Client: The target is a peptidase from metagenomes. The site mixes glycine-rich backbone with charged and aromatic side chains, so how can a nanobody satisfy its polar groups while covering its greasy ones?

Target sequence: MRGIAIKQLTECVPGGSEDYRAGYILKFNYDVDAVEQLKKLVPHTHREWHPDAHFWWVSEEYENVLTKMFGNFEALTKWQGKLL

Starting nanobody: QVQLVESGGGLVQAGGSLRLSCAASGFTGRVWRMEWYRQAPGKEREGVAGILSSGHGTRYADSVKGRFTISRDNAKNTVYLQMNSLKPEDTAVYYCNVILTFRIGGYDIYWGQGTQVTVSA

The predicted pose of the binder on its target:
Amino acid sequence: MRGIAIKQLTECVPGGSEDYRAGYILKFNYDVDAVEQLKKLVPHTHREWHPDAHFWWVSEEYENVLTKMFGNFEALTKWQGKLL
Amino acid sequence: QVQLVESGGGLVQAGGSLRLSCAASGFTGRVWRMEWYRQAPGKEREGVAGILSSGHGTRYADSVKGRFTISRDNAKNTVYLQMNSLKPEDTAVYYCNVILTFRIGGYDIYWGQGTQVTVSA
Repeated sequence: MRGIAIKQLTECVPGGSEDYRAGYILKFNYDVDAVEQLKKLVPHTHREWHPDAHFWWVSEEYENVLTKMFGNFEALTKWQGKLL
Repeated sequence: QVQLVESGGGLVQAGGSLRLSCAASGFTGRVWRMEWYRQAPGKEREGVAGILSSGHGTRYADSVKGRFTISRDNAKNTVYLQMNSLKPEDTAVYYCNVILTFRIGGYDIYWGQGTQVTVSA
């Protein structure tokens, strides 16, 4: 089985890590395969799970991974100043 | 208080060039990205160009690719937009923004007041 399904984000905005590194705040509907894939492709030093706020942080260094994992990542992040 | 100051706008003939500057100051967050937008009368604001603080990932609207170049000076927190081969349809107010990131999920976007670019036929 090929096993790679393109995922979708419900939200993606800029944000910092616990130690102030720049990156992306990600929200997506619960999907164990998406979580496992994120953990395989992004080292634990470059991602954070924040259970109280219910989001992932991923370092900007792994933007290419996010582009490949999430079909709407580029559209959500191309222009950060657009009005919603 | 965060301030963004755009400069470099003006009146120019088609085919001409202008260089816009935007200097950001007065903030404590980390600058993550700076972007240029434009808005023509009666139209929605649209993205023109953007650059990440890392120096990677320049982005352009299709309508300006090959004519406009974004660059930045990280020491001055200043972004530039070199606009070449200007066309009357480039006439608009040009705005810069800065996106700041903060610890654990916060971000803010600040906008400049805009600078008018007018391209005559």

Consultant: We can compare replacements, numbering each chain sequentially rather than by an antibody scheme. Structures and outcomes alike are computed, not measured in an assay.

Client: The first trial is G47E+L52I+G106L. Binder Gly47 grazes target Trp79, Leu52 grazes target Glu63, and Gly106 lies by target Pro14 and Gly15. Does this hurt binding?

Consultant: Yes, it hurts predicted binding, so the starting design stays. No reliable pose emerges to explain why.

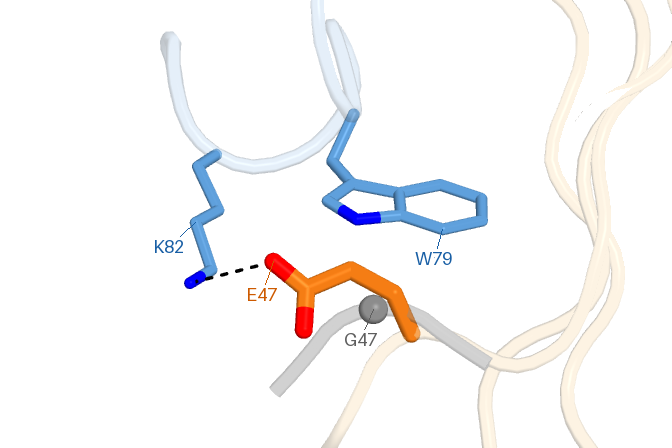
G47E beside target Trp79 and Lys82, with the old side chain gray, the new orange and target residues blue. These views use one predicted model apiece and draw its polar contacts as dashes; a bond that most other predictions lack is treated as absent in the text.

Client: In CDR2, Leu52 and Ser53 just reach target Glu63 and Glu60, respectively. Does L52N+S53N leave affinity intact?

Consultant: Predicted affinity actually increases, making this the best design so far. Binder Asn52 hydrogen-bonds to Glu63, while Asn53 stays marginal. Binder Trp32 gains a bond to target Gly23's backbone, and binder Arg59 meets target Trp79. An amide probably suits the carboxylate better than leucine does, though neither replacement is tested alone.

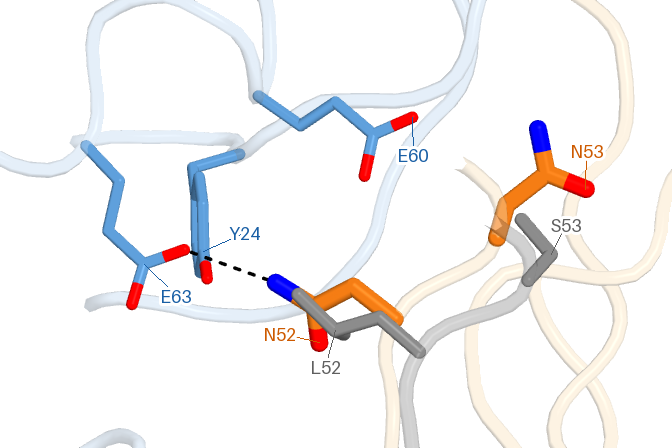
L52N+S53N beside target Tyr24, Glu60 and Glu63.

Client: Keeping both asparagines, consider N97D+F102R. Binder Asn97 skims target Gly81, and binder Phe102 pairs backbones with target Gly16. True or false: this binds about as well as the best design so far?

Consultant: False; it is predicted to bind worse. Both contacts persist and binder Arg30 gains packing against target Tyr20, but binder Arg103 loses its salt bridge to target Glu18, which may be the cost.

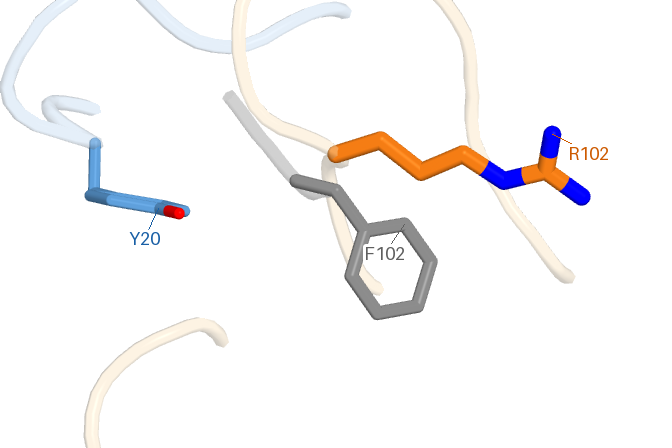
F102R beside target Tyr20.

Client: Evaluate N53R+Y107I. Binder Asn53 grazes target Glu60, and binder Tyr107 rests against target Val13 and Pro14.

Consultant: It probably falls far short of the best design so far. Its placement is uncertain, but isoleucine may cover that nonpolar patch less well than a flat ring.

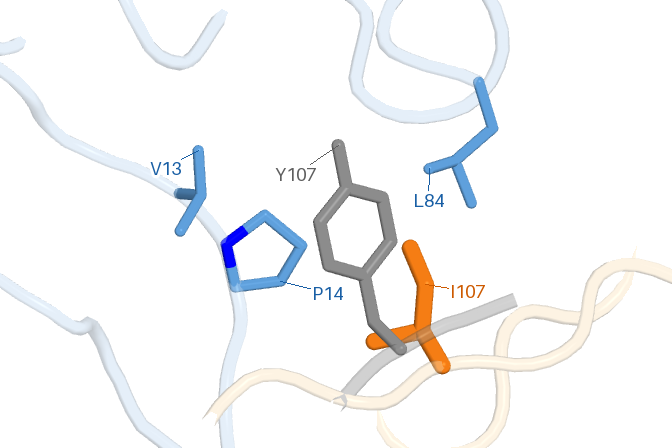
Y107I beside target Val13, Pro14 and Leu84.

Client: G47Y+Y107F enlarges the glycine near target Trp79 and removes the hydroxyl from the ring on target Val13 and Pro14. Does it hurt binding?

Consultant: Yes, predicted binding suffers greatly, with no dependable pose. Crowding at binder position 47 or the missing hydroxyl could be responsible.

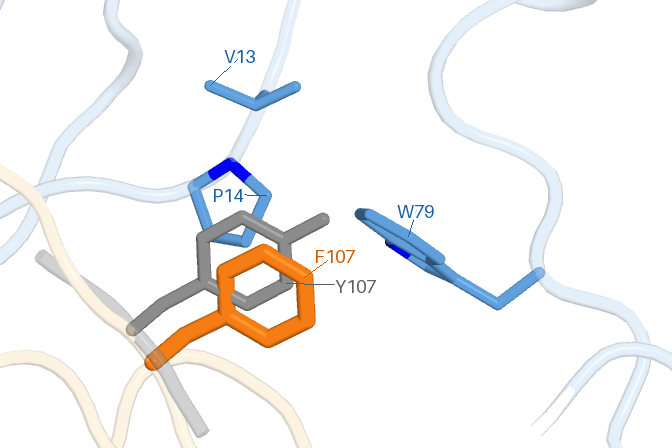
Y107F beside target Val13, Pro14 and Trp79.

Client: N53D+F102Y+Y107R changes residues that meet target Glu60, Gly16 and the Val13–Pro14 patch, respectively. Is affinity intact?

Consultant: No, predicted affinity drops sharply. The geometry is unresolved, but aspartate might repel Glu60, and arginine would bring charge to a nonpolar patch.

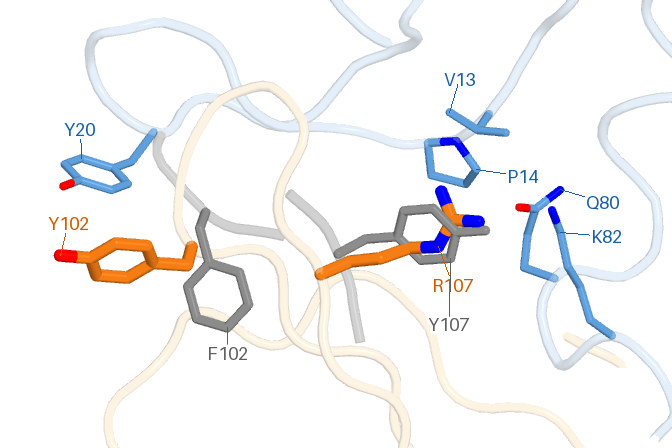
Y107R+F102Y beside target Val13, Pro14, Tyr20, Gln80 and Lys82.

Client: Binder Ile99 lies against target Pro14 and Gln80, and binder Thr101 against target Pro14 and Gly15. Is it true that I99L+T101K binds about as well as the best design so far?

Consultant: No, modelled binding is worse. Leu99 keeps only Pro14, and Lys101 finds no steady partner. New contacts appear, including a salt bridge from binder Asp62 to target Lys78, but apparently cannot repay the lost packing.

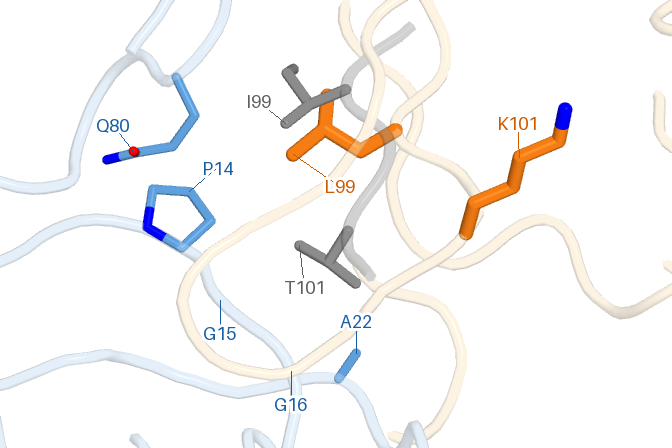
I99L+T101K beside target Pro14, Gly15, Gly16, Ala22 and Gln80.

Client: How does G47T+V48A+N53Y compare? Framework Gly47 and Val48 brush target Trp79, while binder Asn53 brushes target Glu60.

Consultant: It probably does far worse, and no trustworthy pose shows why. Val48 usually supports a nanobody's core, so alanine might loosen the framework.

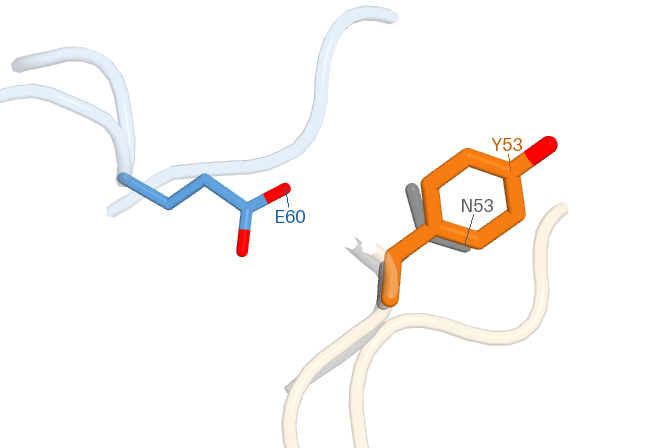
N53Y beside target Glu60, with the variant laid onto the earlier design's pose.

Client: Binder Arg103 contacts target Tyr20 and holds target Glu18 by both salt bridge and backbone bond. Does G47D+R103S+Y107H, which also alters the neighbours of target Trp79 and Pro14, hurt binding?

Consultant: Yes, severely in the prediction. The binder cannot be placed reliably, though serine is presumably too short to reproduce arginine's contacts. All three replacements may contribute.

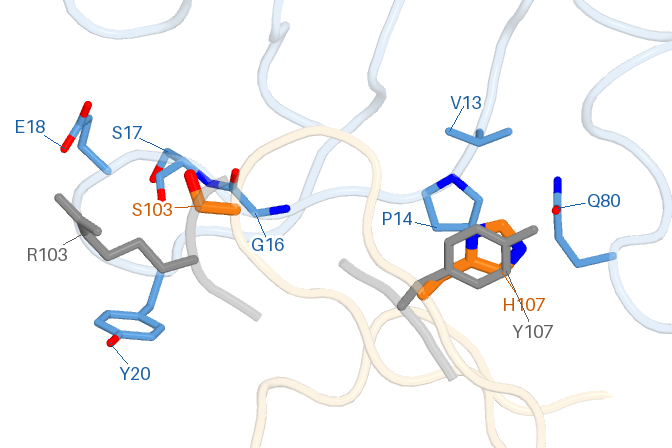
R103S+Y107H laid onto the earlier design's pose, near target Val13, Pro14, Glu18 and Tyr20.

Client: N52K+I99M+Y107I replaces the amide bonded to target Glu63 and side chains covering target Val13, Pro14 and Gln80. Does affinity survive intact?

Consultant: No, computed affinity falls steeply. Lysine could in principle pair with Glu63, but no credible pose supports that. Disturbed packing around Pro14 is one possible cause.

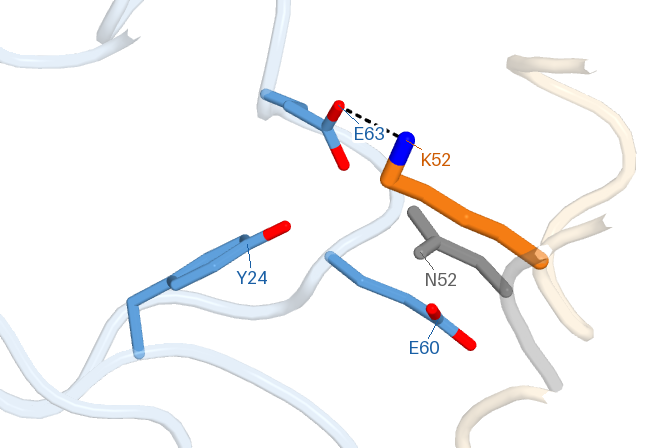
N52K beside target Tyr24, Glu60 and Glu63.

Client: Binder Arg30 bonds to target Tyr20's backbone. Binder Ile104 pairs backbones with target Gly16 and nestles against target Glu18, His50 and Phe55. True or false: R30N+I104T leaves binding about equal?

Consultant: False; expected binding is weaker. Both backbone contacts remain, and Thr104 adds hydrogen bonds to target Ser17 and Glu18, but isoleucine's packing disappears. Nonpolar coverage seems worth more here than extra polar bonds, although R30N may contribute.

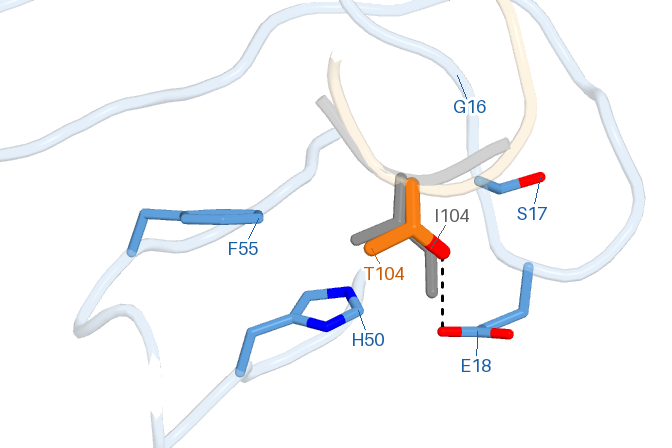
I104T beside target Gly16, Ser17, Glu18, His50 and Phe55.

Client: Evaluate G47S+I104P, changing the glycine by target Trp79 and that same isoleucine.

Consultant: It probably underperforms by a wide margin, with no settled pose. Proline lacks an amide hydrogen and restricts the backbone, so it may disrupt pairing with target Gly16.

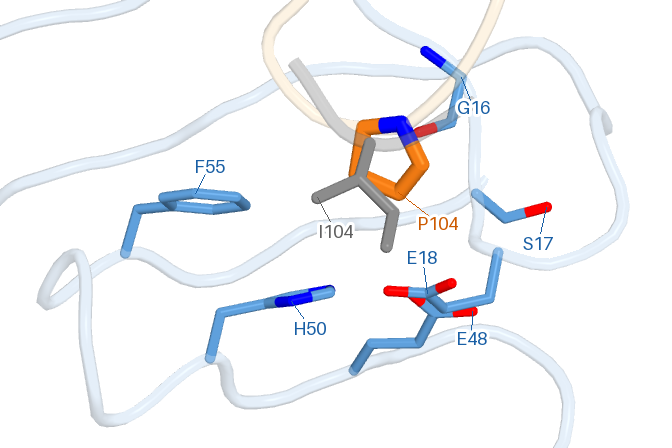
I104P beside target Gly16, Ser17, Glu18, His50 and Phe55.

Client: R30E+I104P+Y107P alters contacts with target Tyr20, the His50–Phe55 surface and the Val13–Pro14 patch. Does it hurt binding?

Consultant: Yes, predicted binding is far worse. Without a reliable structure, I can only suggest that two prolines distort CDR3.

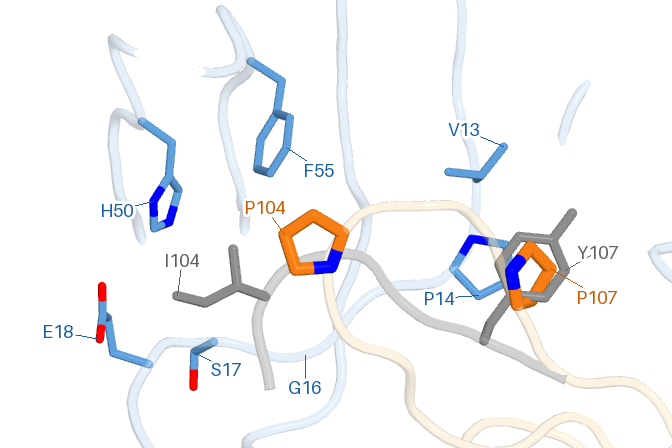
I104P+Y107P laid onto the earlier design's pose, near target Val13, Pro14, Gly16, His50 and Phe55.

Client: N97D+T101Y+F102R changes the asparagine skimming target Gly81, the threonine against target Pro14 and Gly15, and the phenylalanine paired with target Gly16. Is affinity intact?

Consultant: Predicted affinity actually rises greatly, and this becomes the best design so far. Binder Tyr101 spreads across target Gly15, Gly16, Tyr20, Arg21 and Ala22, hydrogen-bonding to the backbones of Tyr20 and Ala22. N97D+F102R alone fares worse, and binder Arg103 again loses its salt bridge, so the gain belongs to T101Y. The small target residues probably let the ring lie close, bringing its hydroxyl to exposed backbone.

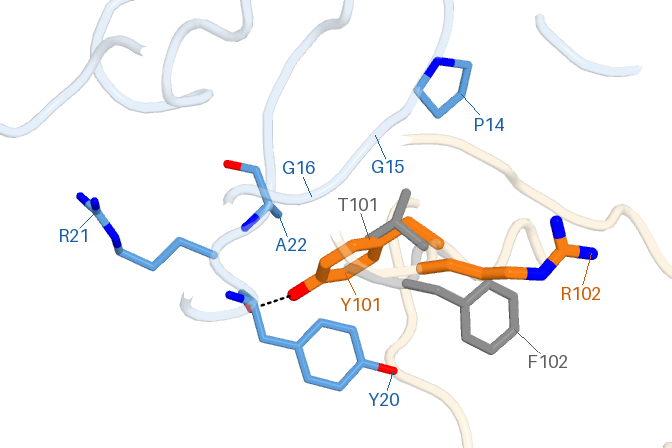
T101Y+F102R beside target Pro14, Gly15, Gly16, Tyr20, Arg21 and Ala22.

Client: From that design, I99L+Y101T changes this tyrosine and the isoleucine on target Pro14 and Gln80. True or false: binding stays about equal?

Consultant: False; it is predicted to be far worse. Thr101 only grazes target Gly16, Tyr20 and Ala22, and Leu99 keeps just Gln80. Binder Arg30 and Arg33 also lose bonds to target backbone. This fits a central role for tyrosine, though I99L may share the blame.

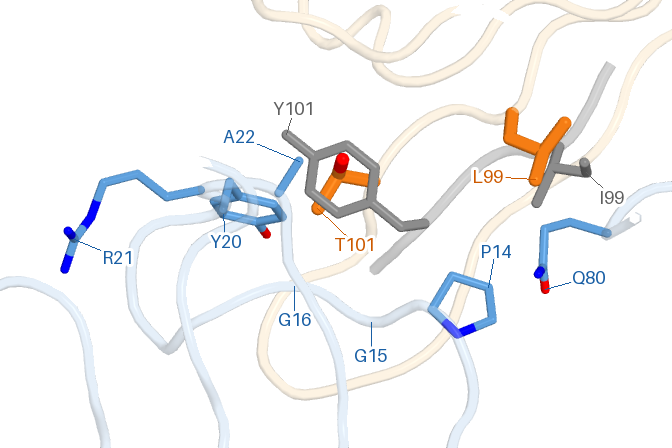
Y101T+I99L beside target Pro14, Gly16, Tyr20, Ala22 and Gln80.

Client: How does R30D+Y101T+I104P compare with the best design so far? Binder Arg30 and Tyr101 both hold target Tyr20, and binder Ile104 covers target His50 and Phe55.

Consultant: It probably performs far worse. No convincing pose results, but losing the ring while constraining the backbone plausibly undoes CDR3's fit.

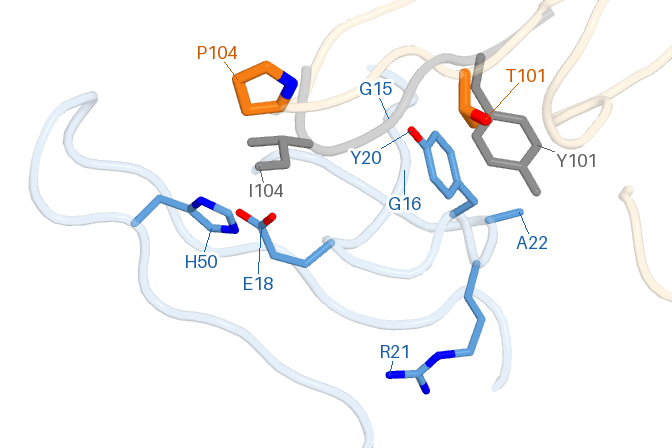
I104P+Y101T beside target Gly16, Glu18, Tyr20, Ala22 and His50.

Client: Which design is best overall?

Consultant: The one carrying L52N+S53N+N97D+T101Y+F102R, which has a confidently modelled interface and is predicted to bind far better than the start.

Its sequence: QVQLVESGGGLVQAGGSLRLSCAASGFTGRVWRMEWYRQAPGKEREGVAGINNSGHGTRYADSVKGRFTISRDNAKNTVYLQMNSLKPEDTAVYYCDVILYRRIGGYDIYWGQGTQVTVSA

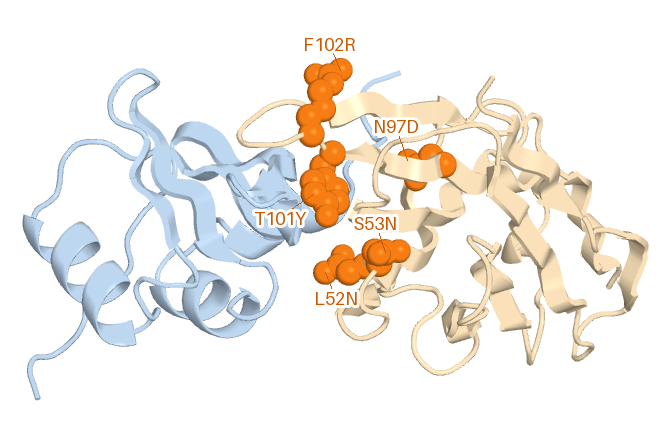
The whole final complex, target pale blue and binder pale orange, with side chains that differ from the start as orange spheres.

Client: What does this target want from a binder?

Consultant: The predictions most clearly favor tyrosine at binder position 101, combining ring packing with bonds to target backbone. Grouped replacements also suggest keeping a small amide at 52 for target Glu63, isoleucines at 99 and 104 for packing, and tyrosine at 107 over target Val13 and Pro14. Binder positions 102 and 104 pair backbones with target Gly16, while binder Trp32, Arg33, Glu35, Tyr37 and Arg59 supply further contacts but are never varied. Asp97 and Arg102 may be mere passengers.

The predictions disfavor proline at 104 and replacing binder Gly47 or Tyr107, although those changes always come with others. Overall, they favor hydrogen bonds that are added without sacrificing snug packing.